# Substitutions in an antibody Fv against a RelE/ParE family toxin

The target is a type II toxin-antitoxin system RelE/ParE family toxin from Enterobacterales.

Target sequence: MACYKLTEDAREDLREIKGFSLKQFGGLVARDYLAGMRVTLQHLAEMPHMGTDEAEDLLPGVWSFPYMSHAIYYRVVTEGITVIGIIHQSRLPRRLLNRER

Starting Fv, with heavy (HC) and light (LC) chains each numbered sequentially: VH: EVQLQESGPSLVKPSQTLSLTCSVTGDSITDDLWSWIRKFPGNKLEYMGYINGNGETDYHPSLKSRISITRDTSKNQYYLQLNSVTTEDTATYYCARMLQDYWGQGTSVTVSS VL: DIVLTQSPATLSVTPGDSVSLSCRASQSVYDDLHWYQQKSHESPRLLIKYADELVSGIPSRFSGSGSGTDFTLSINSVETEDFGMYFCQQDEDYISTFGGGTKLEIK

Folding the sequences together gives this model.
């Protein structure tokens, strides 16, 4: 059964996204945004290679997939994916370089 | 240091409107999400609703028809109005910042004839 | 509407005992589950955020665990200042809810 897991850093990314969405746009927008994110993560776990391979541009074994204003960064594992970051598209993904793999 | 302080009446008659003020220091109410929470006799807590940095609100479904949360950014205050109160609205009312590392001291409100 | 069920309702212990308090959610709240202590005549105090993160300034005898629907607050070697009410809160939905509370009292 395919599933996704979040690293501690990716969990923090989601908390920051939720907090920002609540503070700026309200609960309905935040709930819809996060629900769509979680659905997207599950789809990636089921079909890990539908993203973009980032080996040349960022880190070996890292893939990316866009979701709305963010990019999801993940590694493929035996039973799905491990999400290592969820970064706003206006930011450089160099924040991933010191993260747990 | 963020501080929150509730103020308002301690006694309200049934069918009247309960109005409370939360005064905030040490943070801007435009920078976070600000809540009203009440504790009933018997130690039950109810999250009543919030106002966020752009003035948007959401309310507990059971209160939606009679609650209003508003703010005055120039005074750094936000407000609770609860219309048509009954004795079941007797509670201690708290203001709090979301993910509440900061709470007001609480204000006890009794709804009685 | 996410219902949080806390058990036991009351827990009577002697200082020095170790205890665990349960909070169960009617649906997954992921890790958006927080624990509060409220002593008589005081405002609630945040102890644990996001299921397992100890808040700065809270004694290390407090710890949290769990995810999804089942959560536990643990207190190793209860001290006399620990008696009072304990509440869990979920923040997954945009209108938060609280559990009914567990009273920790001296035996």
């Amino acid at each position: 059964m395919a599933c996704y897991k979040l690293t501690e850093d990716a969990r923090e990314d989601l908390r920051e996204i939720k907090g920002f969405s609540l503070k700026q746009f309200g609960g309905l927008v935040a709930r819809d945004y996060l629900a769509g994110m979680r659905v997207t993560l599950q789809h990636l776990a089921e079909m890990p290679h539908m993203g973009t391979d980032e080996a040349e541009d960022l880190l070996p074994g890292v893939w990316s997939f866009p979701y709305m204003s963010h990019a999801i960064y993940y590694r493929v594992v035996t039973e799905g994916i491990t999400v290592i970051g969820i970064i706003h598209q206006s930011r450089l993904p160099r924040r991933l370089l010191n993260r747990e793999r | 240091e963020v501080q929150l302080q509730e103020s308002g009446p301690s006694l309200v008659k049934p069918s009247q409107t309960l109005s409370l003020t939360c005064s905030v220091t040490g943070d801007s109410i435009t920078d976070d999400l600000w809540s009203w929470i009440r504790k009933f006799p018997g130690n039950k807590l109810e999250y009543m609703g919030y106002i966020n940095g752009n003035g948007e609100t959401d309310y507990h479904p059971s209160l939606k028809s009679r609650i209003s949360i508003t703010r005055d950014t120039s005074k750094n205050q936000y407000y609770l109005q609860l219309n048509s109160v009954t004795t079941e609205d007797t509670a201690t009312y708290y203001c709090a910042r979301m993910l509440q590392d900061y709470w007001g001291q609480g204000t006890s409100v009794t709804v009685s004839s | 509407d996410i219902v949080l069920t806390q058990s036991p309702a009351t827990l009577s212990v002697t200082p020095g005992d170790s205890v665990s308090l349960s909070c169960r959610a009617s649906q997954s709240v992921y890790d958006d589950l927080h624990w509060y202590q409220q002593k008589s005549h005081e405002s609630p105090r945040l102890l644990i955020k996001y299921a397992d993160e100890l808040v700065s300034g809270i004694p290390s005898r407090f710890s949290g665990s769990g995810s999804g629907t089942d959560f536990t607050l643990s207190i190793n070697s209860v001290e006399t200042e620990d008696f009072g009410m304990y509440f869990c809160q979920q923040d997954e939905d945009y209108i938060s809810t609280f559990g009914g509370g567990t009273k920790l009292e001296i035996k």

All complexes here are computed models, so every binding outcome is predicted rather than measured.

## Round 1: HC asparagine 54 to arginine, glutamate 56 to glutamine, methionine 98 to arginine

Together, these substitutions improve predicted binding. In CDR-H2, Arg54 keeps the hydrogen bond to the backbone of target Gln24 and adds packing and a bond to its side chain. HC Gln56 preserves the contacts with target Phe25 and Gly26, while Arg98 in CDR-H3 only grazes target Leu22. LC Glu92 loses its backbone bond to target Lys18. The longer reach of Arg54 may help, but its contribution is not isolated. All three carry forward.

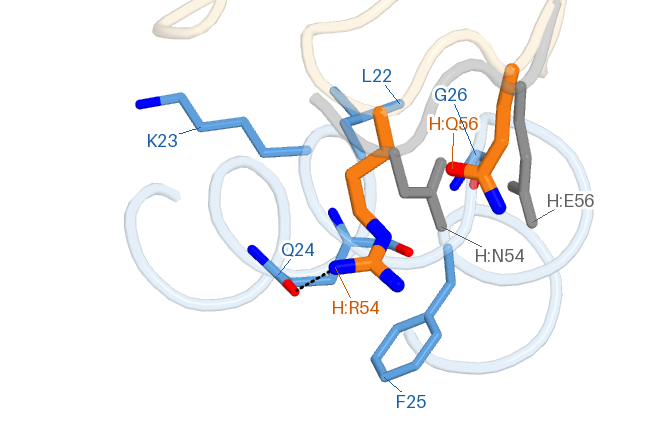
HC glutamate 56 to glutamine and asparagine 54 to arginine near target Gln24 and Phe25, with old side chains gray, new ones orange and target residues blue. These views use one predicted model apiece and draw its polar contacts as dashes; only those that persist from model to model count as bonds in the text.

## Round 2: LC tyrosine 94 to tryptophan

Tryptophan at this CDR-L3 position is expected to reduce affinity. It lies against target Gly27 and Leu28, as tyrosine does, and also reaches target Arg31. The contacts do not explain the loss, though the larger ring may fit less comfortably against the helix. Tyrosine stays.

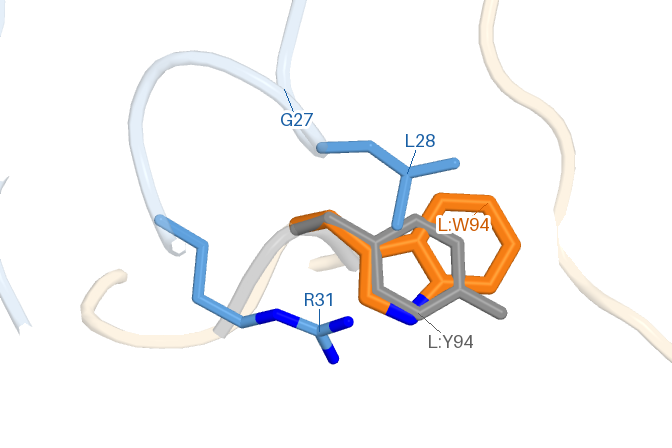
LC tyrosine 94 to tryptophan beside target Gly27, Leu28 and Arg31.

## Round 3: HC tyrosine 50 to arginine; LC aspartate 31 to glutamate

Predicted binding is essentially unchanged by this pair. Arg50 in CDR-H2 gives up tyrosine's hydrogen bond to the target Gly27 backbone, and Glu31 in CDR-L1 loses the salt bridges to target Arg11 and Arg15. Closer packing of HC Arg98 against target Leu22 may partly compensate. Neither substitution is kept.

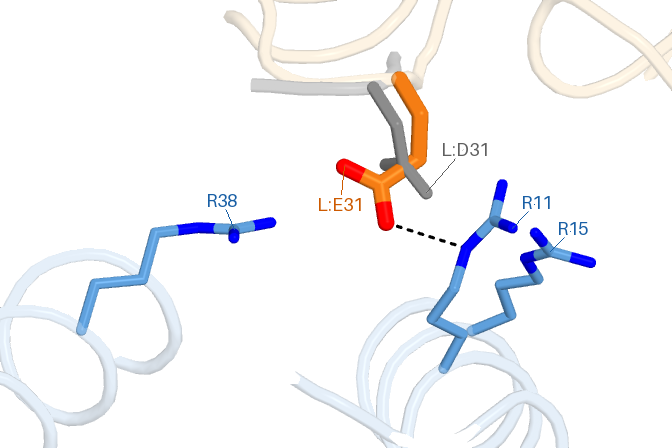
LC aspartate 31 to glutamate with target Arg11, Arg15 and Arg38.

## Round 4: HC arginine 98 to serine; LC tyrosine 30 to phenylalanine, tyrosine 94 to asparagine

The combination brings a large predicted loss. HC Ser98 has no lasting contact, Phe30 in CDR-L1 still rests on target Arg38, and LC Asn94 trades target Leu28 for Arg31. Elsewhere, HC Asp58 loses its hydrogen bond to target Gly27, and LC Asp52 its salt bridge to target Arg11. The cause cannot be assigned to one substitution, and all are dropped.

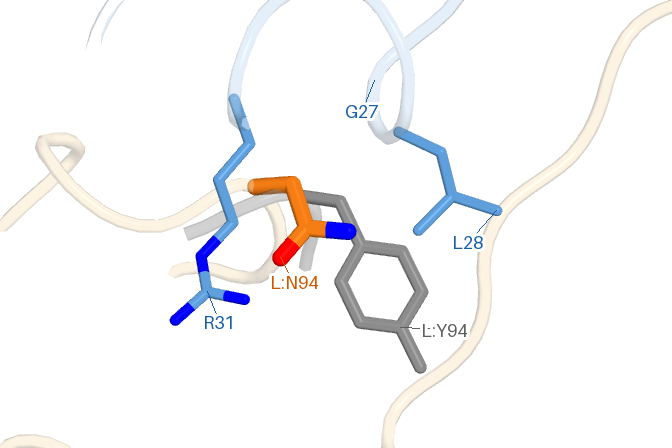
LC tyrosine 94 to asparagine near target Gly27, Leu28 and Arg31.

## Round 5: HC leucine 33 to valine, glycine 53 to glutamine

This pair is predicted to stabilize the complex. Val33 in CDR-H1 retains leucine's packing against target Leu22 and Lys23. Where glycine makes no stable contact, Gln53 in CDR-H2 lies against target Lys23, bonds to it backbone to backbone, and hydrogen-bonds to target Gln24. HC Arg98 also settles against target Leu22. These additions plausibly outweigh the hydrogen bonds that HC Gln56 and Asp58 lose to the target backbone. Both substitutions join the best design so far.

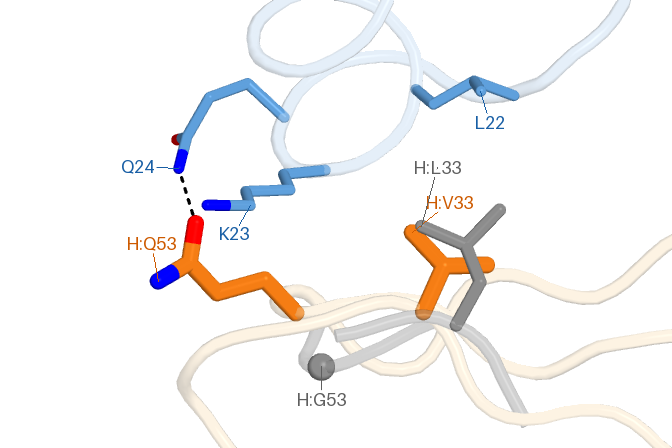
HC leucine 33 to valine and glycine 53 to glutamine beside target Leu22, Lys23 and Gln24.

## Round 6: LC glutamate 92 to tryptophan

Tryptophan here in CDR-L3 is expected to enhance affinity. Glutamate only skims target Lys18 and Arg31, whereas the indole ring rests on target Leu34 and Ala35. Covering this nonpolar helical patch probably accounts for the gain, perhaps helped by a new salt bridge from LC Asp31 to target Arg38. The substitution is kept.

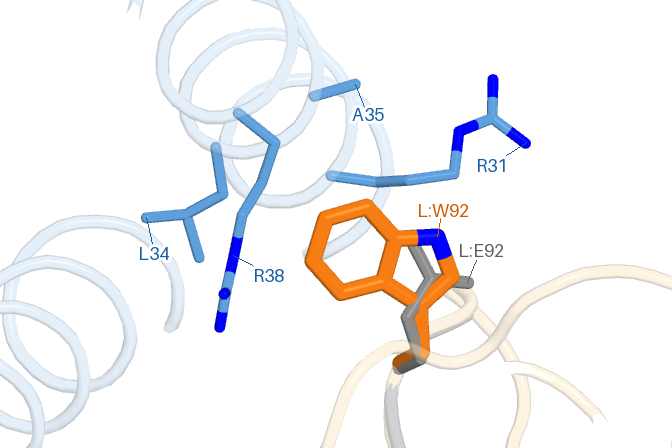
LC glutamate 92 to tryptophan with target Arg31, Leu34, Ala35 and Arg38.

## Round 7: LC tyrosine 30 to isoleucine

With isoleucine, predicted binding is sharply reduced. Tyrosine's packing against target Arg38 gives way to contacts with target Tyr4, Leu6 and Leu14. An aromatic ring can lie along arginine's flat, charged end, and the new hydrophobic contacts apparently cannot replace that pairing. Tyrosine remains.

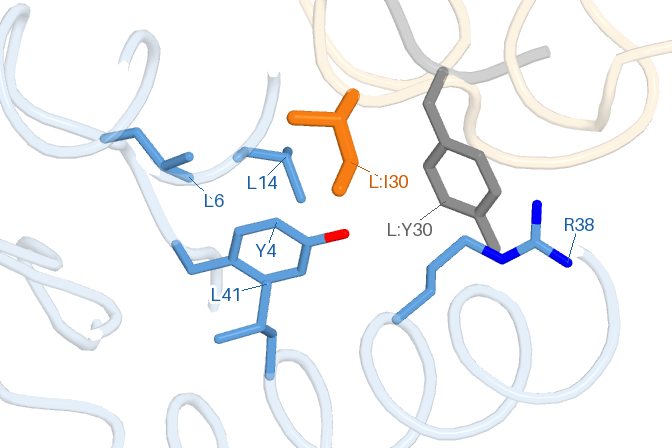
LC tyrosine 30 to isoleucine among target Tyr4, Leu6, Leu14 and Arg38.

## Round 8: HC asparagine 52 to tryptophan

This CDR-H2 substitution leaves expected affinity about the same. Asparagine hydrogen-bonds to the backbone of target Leu22 and Lys23, while tryptophan instead leans on target Phe25 and Gly26. HC Arg54 shifts its bond to the target Gln24 backbone. New packing seems to offset lost hydrogen bonds, and asparagine is retained.

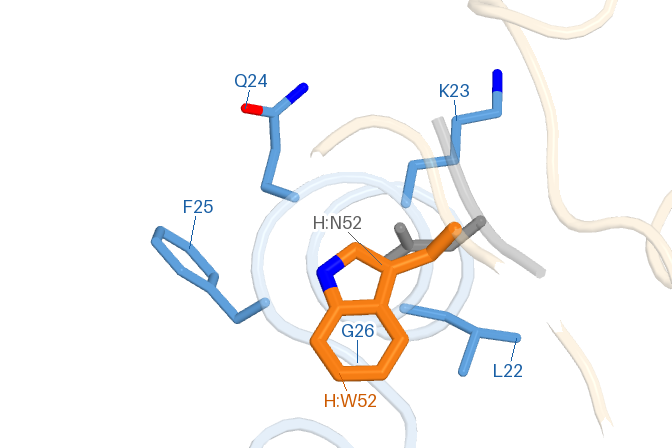
HC asparagine 52 to tryptophan along target Leu22 through Gly26.

## Round 9: HC arginine 54 to glutamine; LC tyrosine 94 to valine

Neither a gain nor a loss is predicted. HC Gln54 reproduces arginine's hydrogen bond and packing with target Gln24, suggesting that positive charge is dispensable there. LC Val94 still covers target Gly27 and Leu28, and adds Arg31. The best design so far stands.

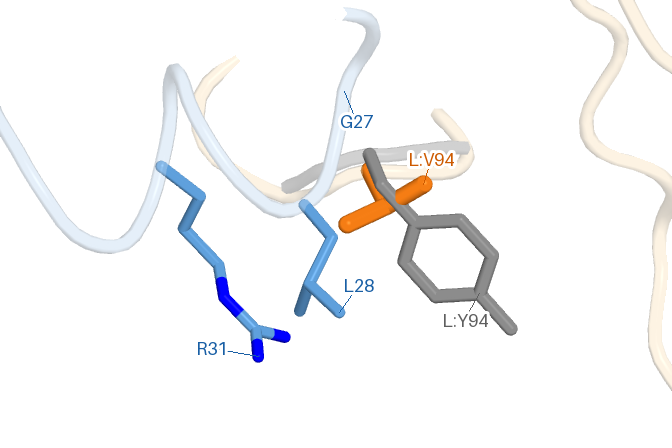
LC tyrosine 94 to valine beside target Gly27, Leu28 and Arg31.

## Round 10: HC arginine 54 to tyrosine

Predicted binding holds steady with tyrosine. Like arginine, it lies against target Gln24 and hydrogen-bonds to it, which may explain the tolerance. HC Asp31 and Gln53 lose their backbone bonds to target Lys23 without evident net cost. Arginine stays.

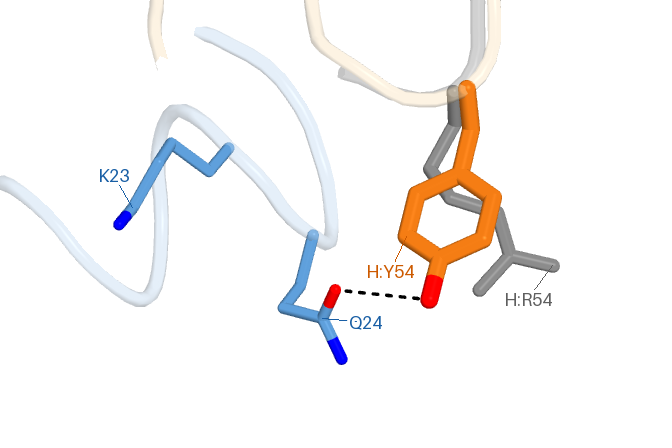
HC arginine 54 to tyrosine near target Lys23 and Gln24.

## Round 11: HC aspartate 31 to tyrosine, leucine 99 to histidine; LC aspartate 91 to glycine

These substitutions are predicted to destabilize the complex severely. In the best design so far, the backbone of Asp31 in CDR-H1 bonds to target Lys23, Leu99 in CDR-H3 touches target Gly19 and Lys23, and Asp91 in CDR-L3 holds target Lys18 through a salt bridge and a backbone bond. The variant cannot be placed reliably, so its contacts are unknown and lost charge pairing is only one possible cause. None carries forward.

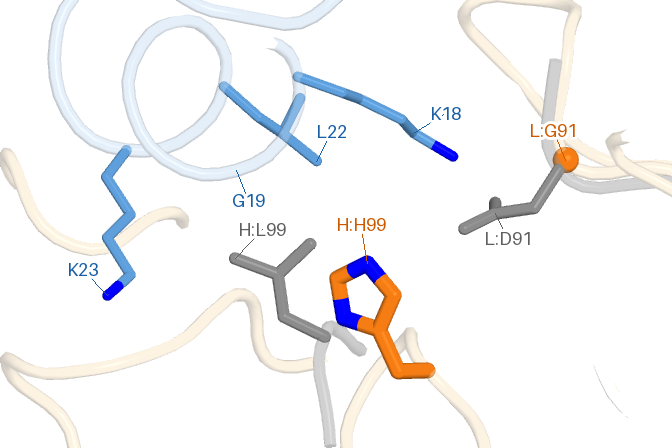
HC leucine 99 to histidine and LC aspartate 91 to glycine, overlaid on the earlier design's pose near target Lys18, Gly19 and Lys23.

## Round 12: HC aspartate 31 to glutamine; LC aspartate 31 to tyrosine, tryptophan 92 to aspartate

The result is a predicted loss. HC Gln31 loses the backbone bond to target Lys23. LC Tyr31 rests on target Arg11 but forfeits the salt bridges to it and Arg38. LC Asp92 pairs with target Arg38 while leaving Leu34 and Ala35. Uncovering that patch is a plausible cost given round 6, although the effects are not separated. All three are discarded.

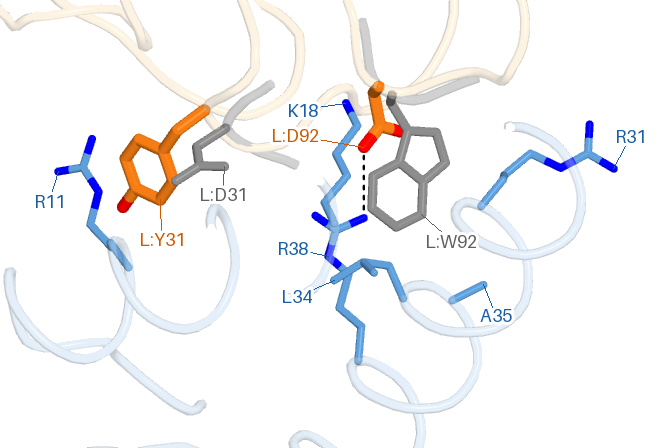
LC tryptophan 92 to aspartate and aspartate 31 to tyrosine with target Arg11, Leu34, Ala35 and Arg38.

## Round 13: HC leucine 99 to alanine; LC aspartate 32 to glutamate

Expected affinity hardly moves. The short HC Ala99 no longer reaches target Gly19 or Lys23. Glu32 in CDR-L1 keeps the salt bridge to target Lys18 and adds packing, while that lysine loses its bridge to LC Asp91 and gains a bond to the LC Trp92 backbone. The changes appear to cancel, and neither substitution is adopted.

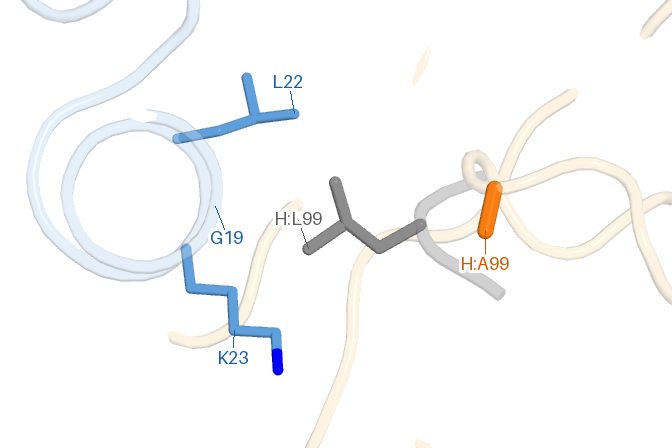
HC leucine 99 to alanine beside target Gly19, Leu22 and Lys23.

## Round 14: HC aspartate 31 to glutamate, asparagine 52 to aspartate; LC tyrosine 30 to glutamine

Predicted binding is greatly reduced, and the modeled complex is too uncertain to show new contacts. Aspartate at HC 52 lacks the amide that can donate hydrogen bonds to the backbone of target Leu22 and Lys23, and LC Gln30 has no ring to offer target Arg38. Either could matter, as could the change at HC 31 beside target Lys23. The set is dropped.

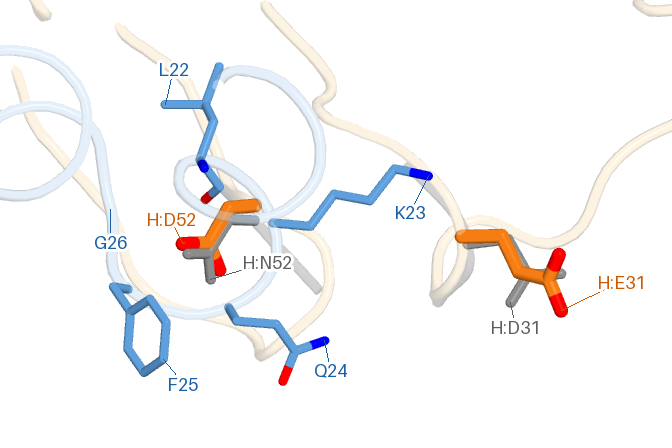
HC asparagine 52 to aspartate and aspartate 31 to glutamate, overlaid on the earlier design's pose along target Leu22 through Gly26.

## Round 15: HC glutamine 56 to tyrosine; LC glutamate 53 to aspartate, tyrosine 94 to isoleucine

This trio leaves predicted binding about level. HC Tyr56 rests on target Gly26, replacing a hydrogen bond there and packing against Phe25. Asp53 in CDR-L2 keeps the salt bridge to target Arg15 and escapes the like charge of target Glu8, but LC Asp52 now approaches that glutamate, perhaps cancelling the relief. LC Ile94 contacts target Gly27, Leu28 and Arg31, as valine does. None is kept.

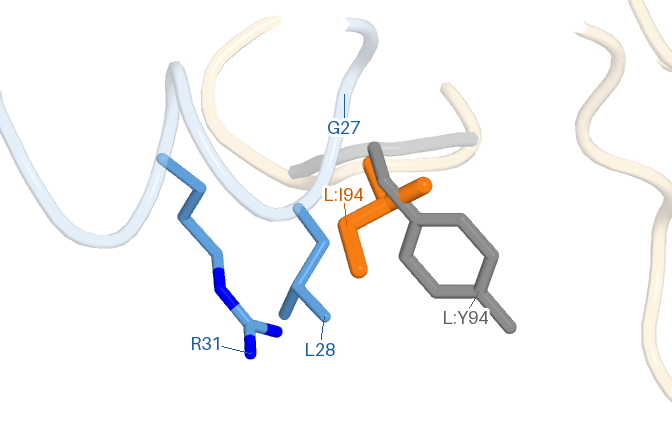
LC tyrosine 94 to isoleucine near target Gly27, Leu28 and Arg31.

## Round 16: HC arginine 54 to tyrosine; LC tyrosine 94 to phenylalanine

The pair is expected to reduce affinity greatly. Since HC Tyr54 alone is neutral in round 10, the loss points to LC Phe94, by itself or in combination. Phenylalanine removes only a hydroxyl from the ring that covers target Gly27 and Leu28, yet valine and isoleucine also lack one and appear in neutral variants. With no trustworthy placement of the binder, the loss remains unexplained. Both are set aside.

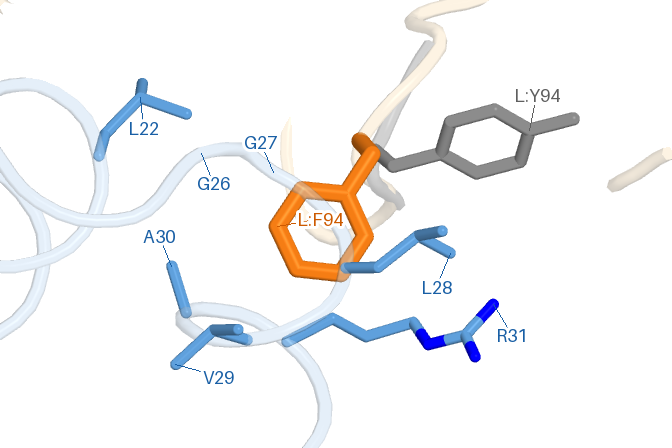
LC tyrosine 94 to phenylalanine, overlaid on the earlier design's pose near target Gly27, Leu28 and Arg31.

## Round 17: LC tyrosine 30 to lysine, aspartate 32 to tyrosine, tyrosine 50 to glutamine

A large predicted loss follows. The substitutions remove the ring against target Arg38, a salt bridge to target Lys18, and the CDR-L2 ring against target Arg15. LC Lys30 might also be repelled by this basic surface, but the model is too uncertain to establish new contacts. None carries forward.

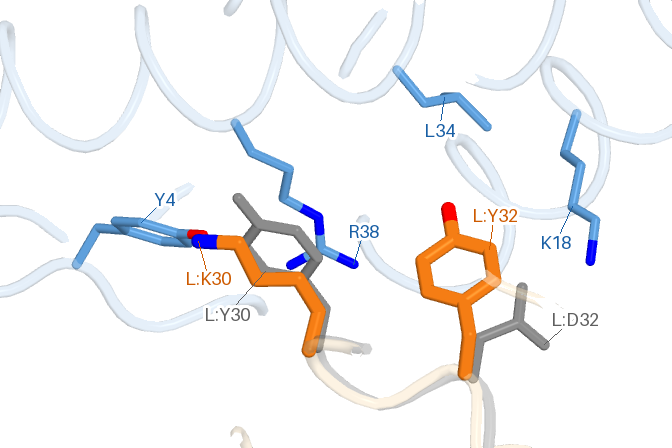
LC aspartate 32 to tyrosine and tyrosine 30 to lysine, overlaid on the earlier design's pose near target Lys18 and Arg38.

## The final design and the target's preferences

The overall best design combines the substitutions of rounds 1, 5 and 6: HC Val33, Gln53, Arg54, Gln56 and Arg98, with LC Trp92. Its predicted binding is far better than the starting design's, and its interface is modeled with confidence.

Final sequence: VH: EVQLQESGPSLVKPSQTLSLTCSVTGDSITDDVWSWIRKFPGNKLEYMGYINQRGQTDYHPSLKSRISITRDTSKNQYYLQLNSVTTEDTATYYCARRLQDYWGQGTSVTVSS VL: DIVLTQSPATLSVTPGDSVSLSCRASQSVYDDLHWYQQKSHESPRLLIKYADELVSGIPSRFSGSGSGTDFTLSINSVETEDFGMYFCQQDWDYISTFGGGTKLEIK

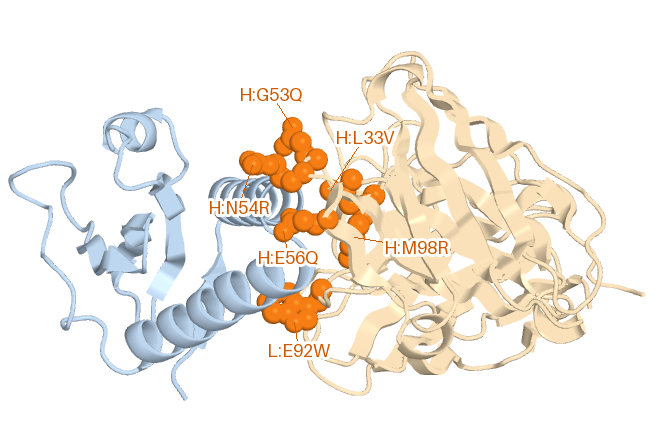
The whole final complex, with the target pale blue, the binder pale orange and side chains that differ from the start as orange spheres.

The predictions favor an acidic LC facing the target's basic helices: Asp31 and Asp52 at target Arg11, Asp32 and Asp91 at Lys18, Glu53 at Arg15, and Asp93 at Arg31. Single substitutions give the clearest support to two aromatic residues, LC Trp92 over target Leu34 and Ala35, and LC Tyr30 against target Arg38.

On the HC, they favor hydrogen-bonding residues at 52, 53, 54 and 56 along target Leu22 through Gly26, although tryptophan is tolerated at 52, and position 54 accepts arginine, glutamine or tyrosine. LC 94 suits tyrosine, with valine and isoleucine tolerated in combinations.

The predictions argue against isoleucine at LC 30 and tryptophan, or probably phenylalanine, at LC 94. They also caution against replacing several of the LC's aromatic and salt-bridging residues at once.